# Designing a minibinder against an Actinomadura I36 peptidase inhibitor

A tryptophan on a β-strand, flanked by tyrosines and another tryptophan on a neighbouring loop, marks the site considered here. The target is a peptidase inhibitor of family I36 from Actinomadura, or possibly one domain of it, and the binder is an 83-residue helical miniprotein. All structures and statements about binding come from computation, not experiment.

Target sequence: MFCASGAIVTSPVLAATGWNRCPVGYYCVFDGHDGTGTMAYFKWGSPNLADQNMDNKVSSYWNRTTRYFGVYDGYNYTGWGLWGQKGEYRSNIPAHYYAHNRASSLRAVQV

Starting binder: VEKFTFDIDDKDAIGRVFFFVYEFYLKNGRFPKSMIELIEFLKSQKSKKYRKMGEVLLKAYNSGMGEKLDELFKEAIKELLEQ

Co-folded model of the target and the binder:
């Protein structure tokens, strides 16, 4: 089942860019600020964001899920990360933040 | 400037504590018993970043932020269980 990665990548149709591309119920990442650029979106996560052409590119995000997400600077949920809050978006991941353009994997929190 | 400082009022730093509690849970199959146990877990990790953050949190814990960190720790566990 495709839910193992939980990822769907859209090609950048840049004329229709923006946050509205992010479906309800998904964690969305963007390689531009303010929901611009290439988007990928996930229900459960990805162990390797290179599979979505987003490795070390995430510059903004929107968590439209009901779950927290861990976002990591290493593959396979390793390294240093940051916590994506429910319903949170961030138009610019600050440069002093370890996840700024360094995200390599992410996953939904499941207890 | 100081990538390994901790500020209890910084939303991103608060999120890191939640993140660390979850990582402890994944590795140990249980939640940490206390903020101190969490700090010791971080200081024992192979990652230098984790060990340094454990040192920073311990210093903060012992320099007047212990009660606030204990409250944050309890909230992190509550949020993870309610998810």
């Amino acid at each position: 089942m495709f839910c193992a990665s939980g990822a769907i990548v859209t090609s950048p149709v840049l004329a229709a860019t923006g946050w509205n591309r992010c479906p309800v119920g998904y964690y969305c990442v963007f390689d531009g600020h303010d929901g611009t650029g290439t988007m990928a979106y996930f229900k459960w996560g990805s162990p390797n964001l290179a599979d979505q052409n987003m490795d070390n590119k995430v510059s903004s995000y929107w968590n439209r899920t009901t779950r927290y997400f861990g976002v990591y600077d290493g593959y396979n949920y390793t390294g240093w990360g940051l916590w994506g809050q429910k319903g949170e978006y961030r138009s610019n991941i600050p440069a002093h933040y370890y996840a700024h353009n360094r995200a390599s994997s992410l996953r939904a929190v499941q207890v | 400037v100081e990538k390994f400082t901790f500020d209890i009022d910084d939303k991103d730093a608060i999120g890191r504590v939640f993140f660390f509690v979850y990582e402890f849970y994944l590795k140990n199959g249980r939640f940490p018993k206390s903020m101190i146990e969490l700090i010791e877990f971080l200081k024992s990790q192979k990652s230098k970043k984790y060990r340094k953050m454990g040192e920073v949190l311990l210093k903060a814990y012992n320099s007047g932020m212990g009660e606030k960190l204990d409250e944050l720790f309890k909230e992190a566990i509550k949020e993870l269980l309610e998810q």

At the start, binder helix 1 lays Phe18, Phe19, Phe20 and Tyr22 across a surface formed by target Tyr72, Trp80 and Trp83. Helix 3 also meets target Trp80, while helix 4 and the tail reach target Tyr68, Val109 and Val111. Each mutant is made from, and compared with, the best design so far, called the parent. All changes are to the binder.

## 1. R16Q, L26D, F73V

With R16Q, L26D and F73V, predicted binding is stronger. In helix 1, Arg16 simply rests on target Trp80, whereas Gln16 also hydrogen-bonds to it and to the backbone of target Gly81. Leu26 only grazes target Arg107, but Asp26 supplies the complementary charge for a salt bridge. Position 73, in helix 4, makes no lasting contact with either side chain. The new polar pairings plausibly explain the gain, and all three changes are carried forward.

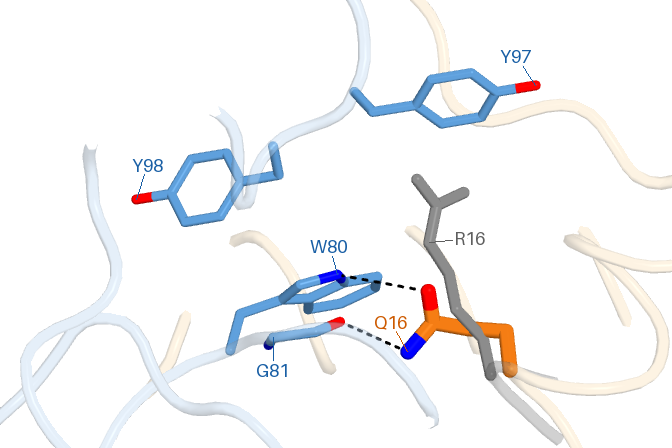
R16Q near target Trp80 and Gly81, with the old side chain in gray, the new one in orange and target residues in blue. Each close-up shows one of several predicted models, with close polar atoms joined by dashes; the text counts only contacts that most of the models share.

## 2. F18L, E79K

The mutant carrying F18L and E79K comes out behind in the prediction. Phe18 lies against target Trp83, while Leu18 touches target Tyr68 instead. In helix 4, Lys79 stays beside that tyrosine but lacks the glutamate's hydrogen bond to it. Binder Gln16 also loses its bond to target Gly81. Lost aromatic packing, lost hydrogen bonds or both could be responsible, and the parent stands.

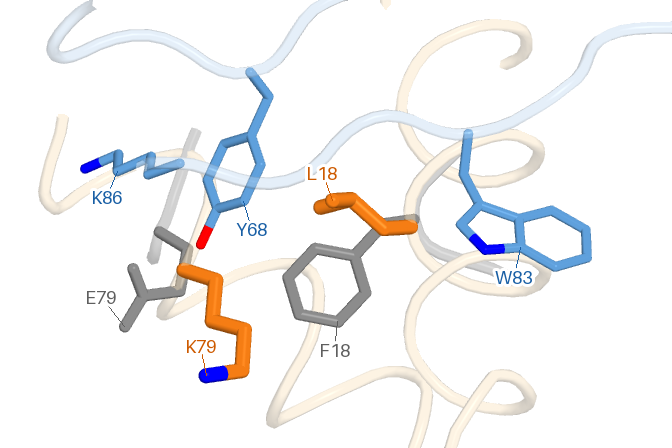
F18L and E79K with target Tyr68, Trp83 and Lys86.

## 3. F4M, F19Y, F20Y

Under F4M, F19Y and F20Y, the modelled interface deteriorates sharply, and the binder cannot be placed reliably. In the parent, loop residue Phe4 has no consistent contact, Phe19 sits against target Tyr72 and Trp83, and Phe20 meets target Trp80. Added hydroxyls may be hard to accommodate among these rings, though no change is tested alone. None is kept.

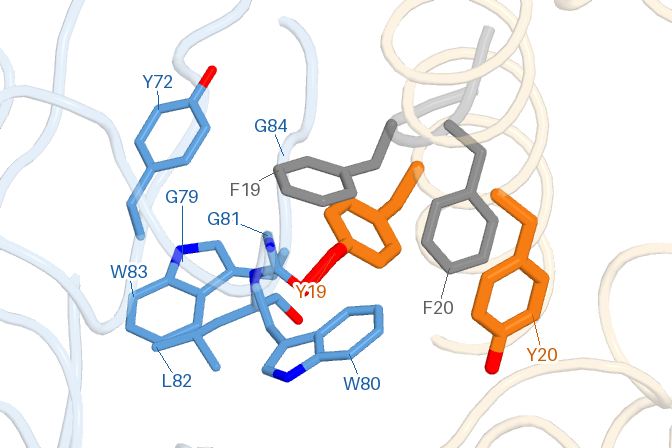
F19Y and F20Y beside target Tyr72, Trp80 and Trp83.

## 4. E2Y, A13D, G15H, Y22F

Together, E2Y, A13D, G15H and Y22F put the mutant ahead in the prediction. Binder positions 2 and 13 previously had no stable partner. Now Tyr2, in the N-terminal loop, lies against target Trp80 and Tyr98 and hydrogen-bonds to target Asp73, while Asp13 in helix 1 bonds to target Tyr97. His15 fills space that glycine left open, contacting target Trp83 and bonding to target Gln85.

Phe22 gives up the tyrosine's contact with target Trp83 and its bond to the target Gln110 backbone, settling against target Arg107, Val109 and Val111. The broader interface probably accounts for the gain, and this mutant becomes the parent.

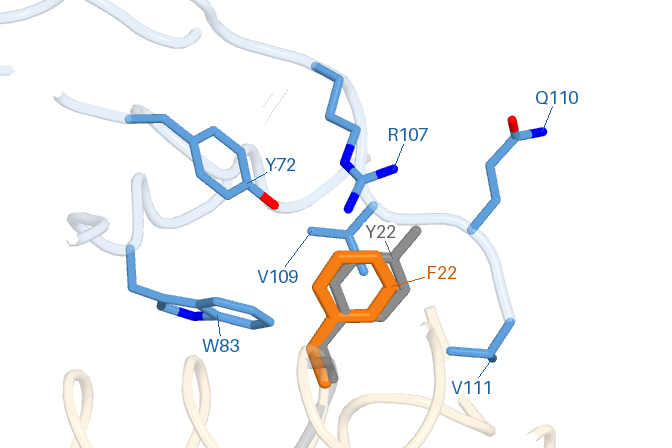
Y22F among target Trp83, Arg107, Val109 and Val111.

## 5. K3Q, D12G, F22D, Y50Q

Predicted binding is far weaker with K3Q, D12G, F22D and Y50Q, and no dependable arrangement of the complex emerges. In the parent, Lys3 adjoins target His96, Asp12 forms a salt bridge with target Arg90, and Tyr50 in helix 3 rests on target Trp80 while bonding to the target Gly79 backbone. Glycine cannot make that salt bridge and tends to destabilize helices, and Asp22 would bring a charge to the target's valines. Any of these changes could contribute, and all are discarded.

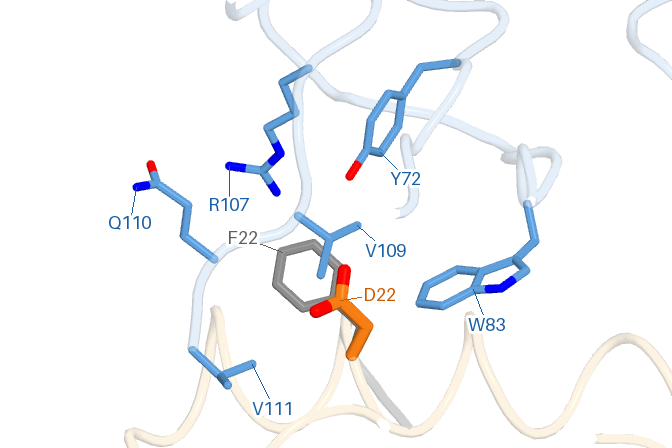
F22D, overlaid on the parent's pose, near target Arg107, Val109 and Val111.

## 6. K49G, Q83T

The pair K49G and Q83T weakens predicted binding. Lys49 in helix 3 forms a salt bridge with target Asp73 and leans on target Trp80, which Gly49 hardly reaches. At the binder's C-terminus, Gln83 bonds to the backbones of target Tyr68 and Val109, whereas the shorter Thr83 touches target Arg67 instead. A new salt bridge from binder Glu79 to target Lys86 apparently does not compensate in this setting. The parent is retained.

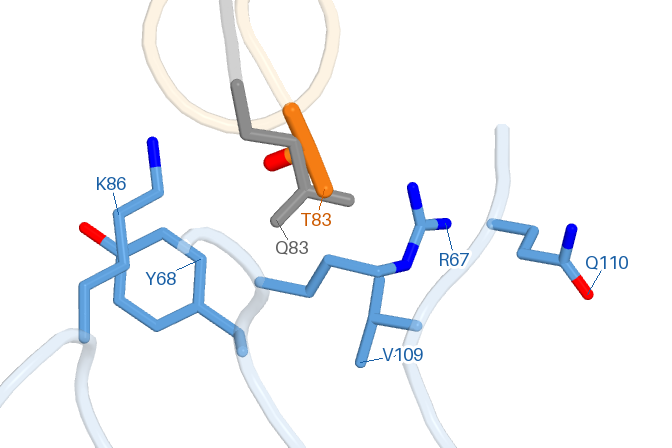
Q83T near target Arg67, Tyr68 and Val109.

## 7. I8L, V17N

I8L and V17N leave the prediction essentially unchanged. Neither position 8, in a loop, nor position 17, in helix 1, engages the target steadily before or after, which fits the lack of effect. The changes are not adopted.

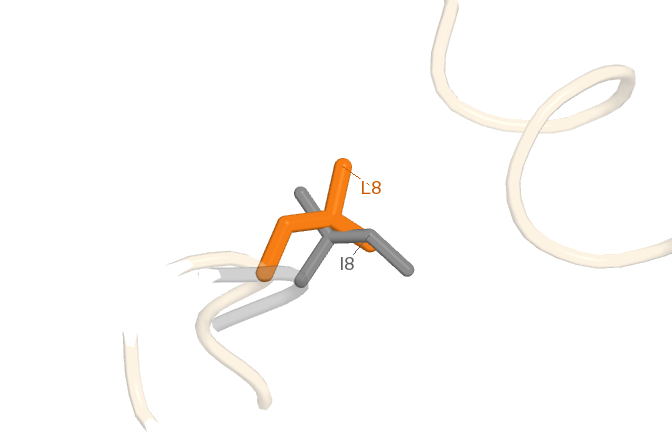
I8L, with no target residue near enough to be drawn.

## 8. Y2S, D12Q, F18Y, D26E

The modelled interface deteriorates with Y2S, D12Q, F18Y and D26E. Ser2 only brushes target His96, giving up the tyrosine's contacts with target Asp73, Trp80 and Tyr98. Neutral Gln12 stays against target Tyr97 but cannot form the salt bridge to target Arg90. Tyr18 preserves the contact with target Trp83, and Glu26 the salt bridge to target Arg107, so positions 2 and 12 are the likelier causes. The parent stays.

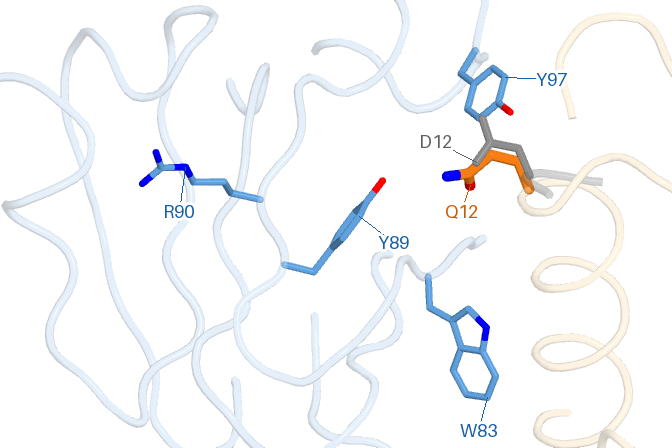
D12Q beside target Arg90 and Tyr97.

## 9. Y2L, H15F, Q16E

Combining Y2L, H15F and Q16E leaves the mutant behind in the prediction. Leu2 finds no regular partner. Phe15 covers target Trp83 and Gln85 as histidine did, but has no ring nitrogen for the hydrogen bond. Glu16 drifts from target Trp80 and loses the bond to the target Gly81 backbone, perhaps because a carboxylate cannot donate hydrogen bonds as an amide does. The salt bridge from binder Asp12 to target Arg90 also disappears. Nothing is carried forward.

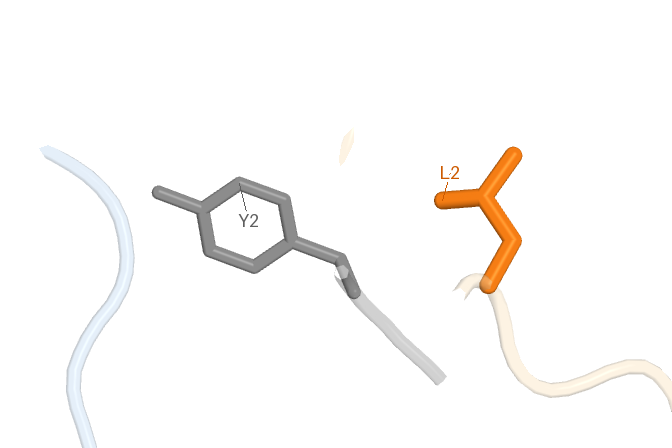
Y2L, with the parent overlaid on the mutant's pose and no target residue within drawing range.

## 10. F18Y, E23Q, K49G

F18Y, E23Q and K49G improve the modelled interface. Tyr18 keeps an aromatic ring on target Trp83. Gln23 in helix 1 retains the glutamate's packing and hydrogen bond with target Tyr72, but not its salt bridge to target Arg107. Gly49 again forfeits the salt bridge to target Asp73.

Elsewhere, binder Phe19 gains contact with target Leu82, and binder Tyr50 bonds to the target Gly81 backbone. A subtly different seating may outweigh the lost charge pairs, although the contacts do not settle this. All three changes enter the parent, including two that previously appeared in mutants with weaker predicted binding.

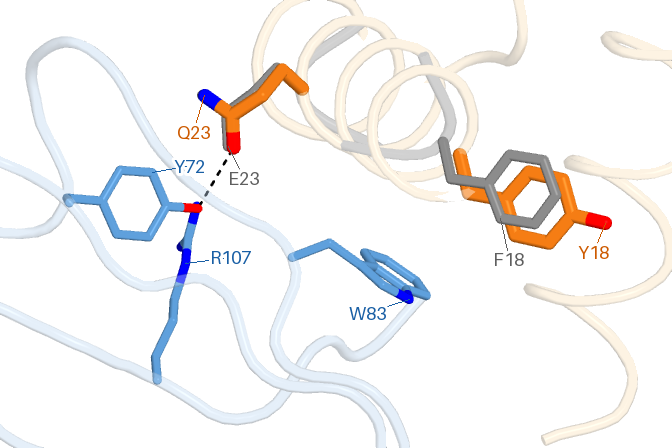
E23Q and F18Y with target Tyr72, Trp83 and Arg107.

## 11. V17N, Q83T

With V17N and Q83T, the mutant comes out ahead in the prediction. Asn17, like the valine, makes no steady contact. Thr83 loses the glutamine's bonds to the target backbone but this time stays against target Tyr68, and binder Gln16 gains a bond to the backbone of target Trp83. These contacts do not clearly explain the gain, and the contrast with mutants 6 and 7 suggests that context matters. Both changes are kept.

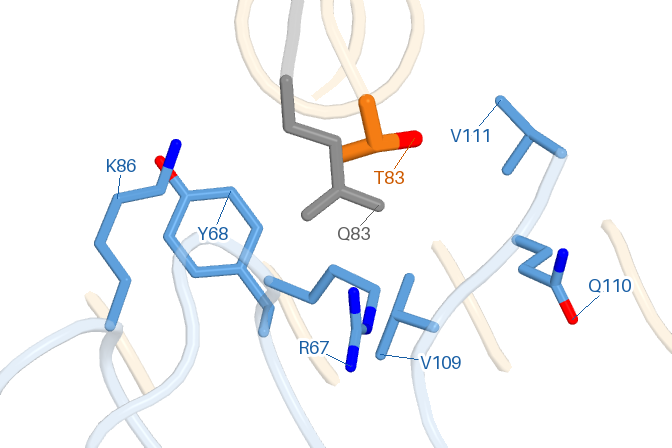
Q83T beside target Tyr68 and Val109.

## 12. F4I, L81N, T83L

Predicted binding is weaker for F4I, L81N and T83L. Binder Phe4 now contacts target Trp80, and Ile4 does so too. Asn81 in helix 4 loses the leucine's glancing contact with target Val111, while Leu83 reaches target Val109 as well as Tyr68. The contacts offer little explanation, though losing the ring at position 4 or asparagine's poor helix propensity might matter. The parent is unchanged.

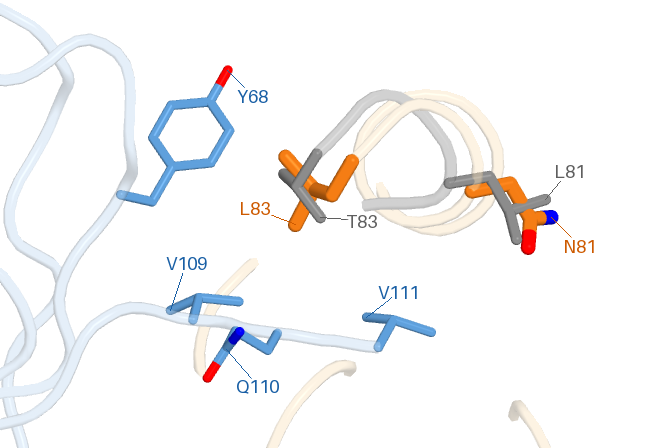
T83L and L81N near target Tyr68, Val109 and Val111.

## 13. Y2E, F22L

Y2E and F22L drop the mutant far behind in the prediction. Tyr2, which in this parent nestles against target Tyr97 and Tyr98, gives way to a glutamate that pairs with target Arg102. Leu22 retains target Val109 but loses the phenylalanine's reach to target Arg107 and Val111. Binder Gln16 and Gln23 also lose their bonds to target Trp83 and Tyr72, respectively. The new salt bridge seems a poor exchange for the two rings, and neither change is kept.

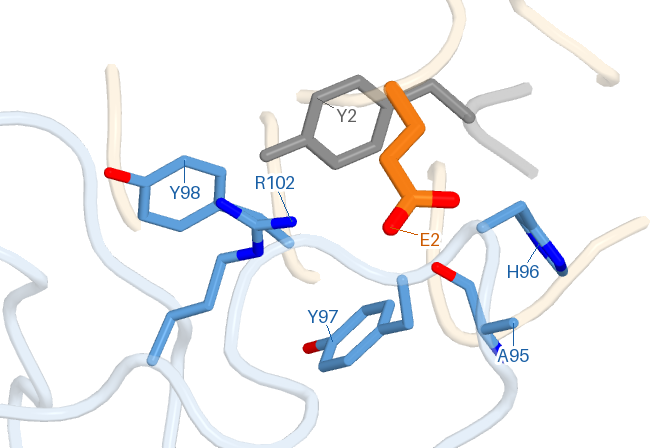
Y2E near target Tyr97, Tyr98 and Arg102.

## 14. H15G, D26V, T83Q

The set H15G, D26V and T83Q gives weaker predicted binding. Gly15 leaves target Trp83 and Gln85 largely uncovered, and nonpolar Val26 cannot form the salt bridge to target Arg107. Gln83 recovers a bond to the target Val109 backbone, which appears insufficient to offset the losses in helix 1. The parent remains in place.

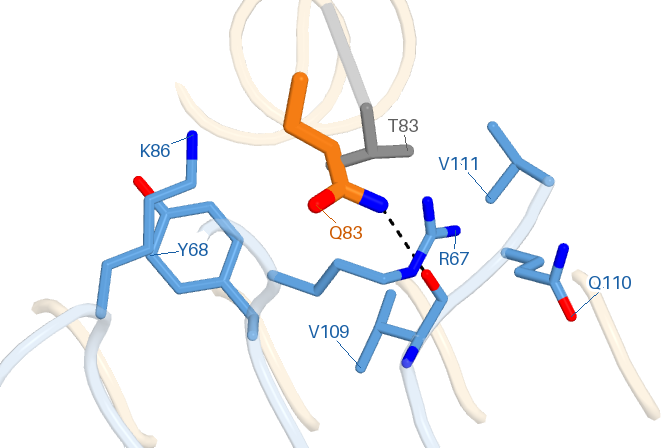
T83Q beside target Tyr68 and Val109.

## 15. F19M, Q23P, D26V

After F19M, Q23P and D26V, the modelled interface deteriorates severely, with no trustworthy placement of the binder. The parent's Phe19 spans target Gly70, Tyr72, Gly81, Leu82 and Trp83, a surface that flexible methionine may cover poorly. Pro23 cannot make the glutamine's bond to target Tyr72 and probably distorts helix 1, while Val26 again removes the charge facing target Arg107. The mutant is set aside.

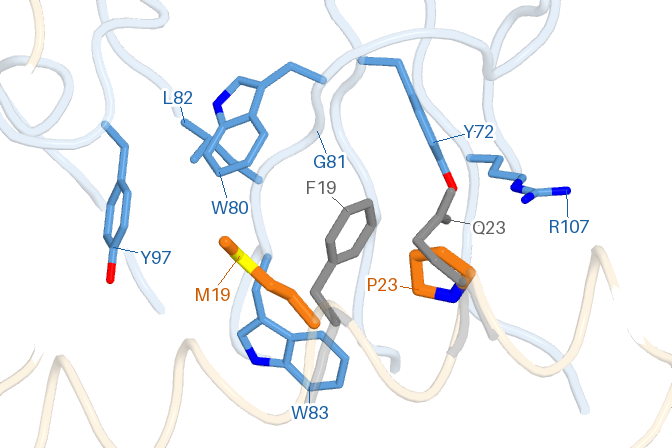
F19M and Q23P, overlaid on the parent's pose, near target Tyr72, Leu82 and Trp83.

## 16. D13I, F31K, S47F, T83I

Predicted binding falls steeply with D13I, F31K, S47F and T83I, and the binder's position becomes uncertain. Ile13 cannot reproduce the aspartate's bond to target Tyr97. In the binder's loops, Lys31 replaces a ring that touches target Val111 with a charge, and Phe47 adds bulk where serine skims target Trp80. Ile83 replaces the threonine lying against target Tyr68. Their effects cannot be separated, and none is adopted.

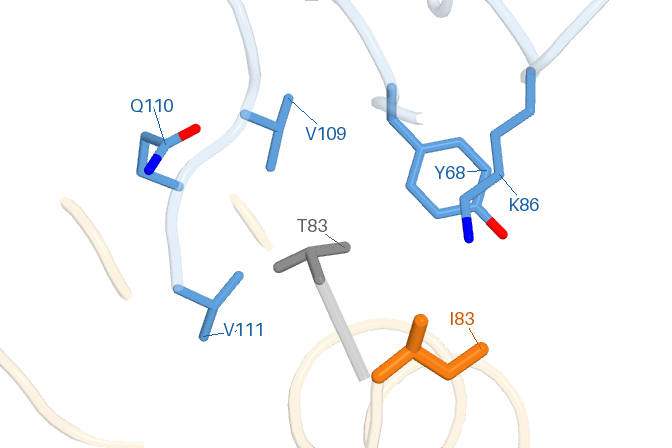
T83I near target Tyr68 and Val109.

## 17. Y2V, F22E, Y50R

The mutant with Y2V, F22E and Y50R comes out far behind in the prediction and yields no credible bound model. It removes the rings facing target Tyr97 and Tyr98 (position 2), Arg107, Val109 and Val111 (position 22), and Gly79 and Trp80 (position 50). Stripping aromatic packing from several parts of the site at once is a plausible cause. The parent is kept.

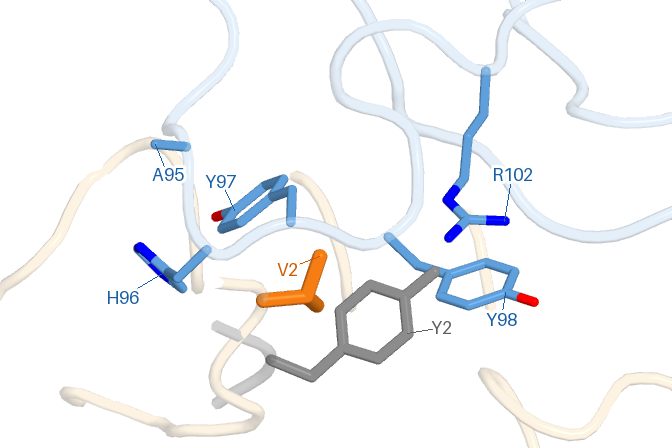
Y2V near target Tyr97 and Tyr98.

## The resulting design

Mutant 11 is the best overall, with far stronger predicted binding than the starting binder and a confidently modelled interface. It accumulates the changes of mutants 1, 4, 10 and 11.

Final binder: VYKFTFDIDDKDDIHQNYFFVFQFYDKNGRFPKSMIELIEFLKSQKSKGYRKMGEVLLKAYNSGMGEKLDELVKEAIKELLET

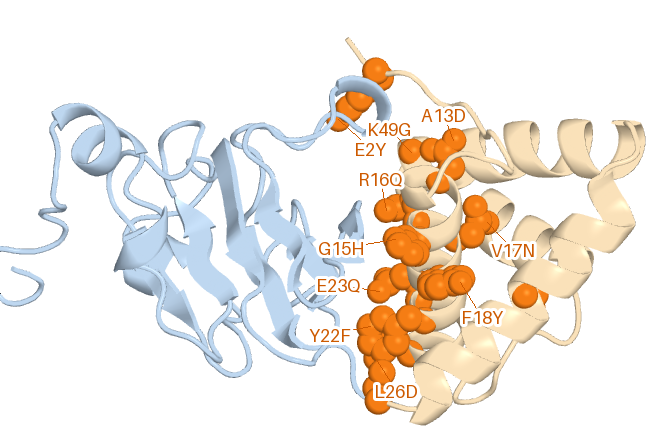
The final complex, with the target in pale blue, the binder in pale orange and side chains that differ from the start as orange spheres.

## What the predictions favor

Because changes come in groups, these preferences are inferred rather than isolated. Above all, the predictions favor aromatic cover for an aromatic site. Binder Phe19 sits centrally against target Tyr72 and Trp83, with His15 and a phenylalanine or tyrosine at position 18 also on that tryptophan. Binder Phe4, Phe20 and Tyr50 surround target Trp80, binder Tyr2 meets target Tyr97 and Tyr98, and binder Phe22 covers target Val109 and Val111.

Around this core, the predictions favor acids at binder positions 12 and 26, opposite target Arg90 and Arg107, and at 13, opposite target Tyr97. Glutamine suits position 16, where it bonds to the target backbone, and position 23, where it bonds to target Tyr72. Positions 8 and 17 appear tolerant, while the effects at 49 and 83 seem to depend on context.

The changes to avoid are those seen in mutants with weaker predicted binding: nonaromatic side chains at positions 2, 22 and 50, added hydroxyls at 19 and 20, loss of the acid at 12 or 26, and proline or new glycines in helix 1.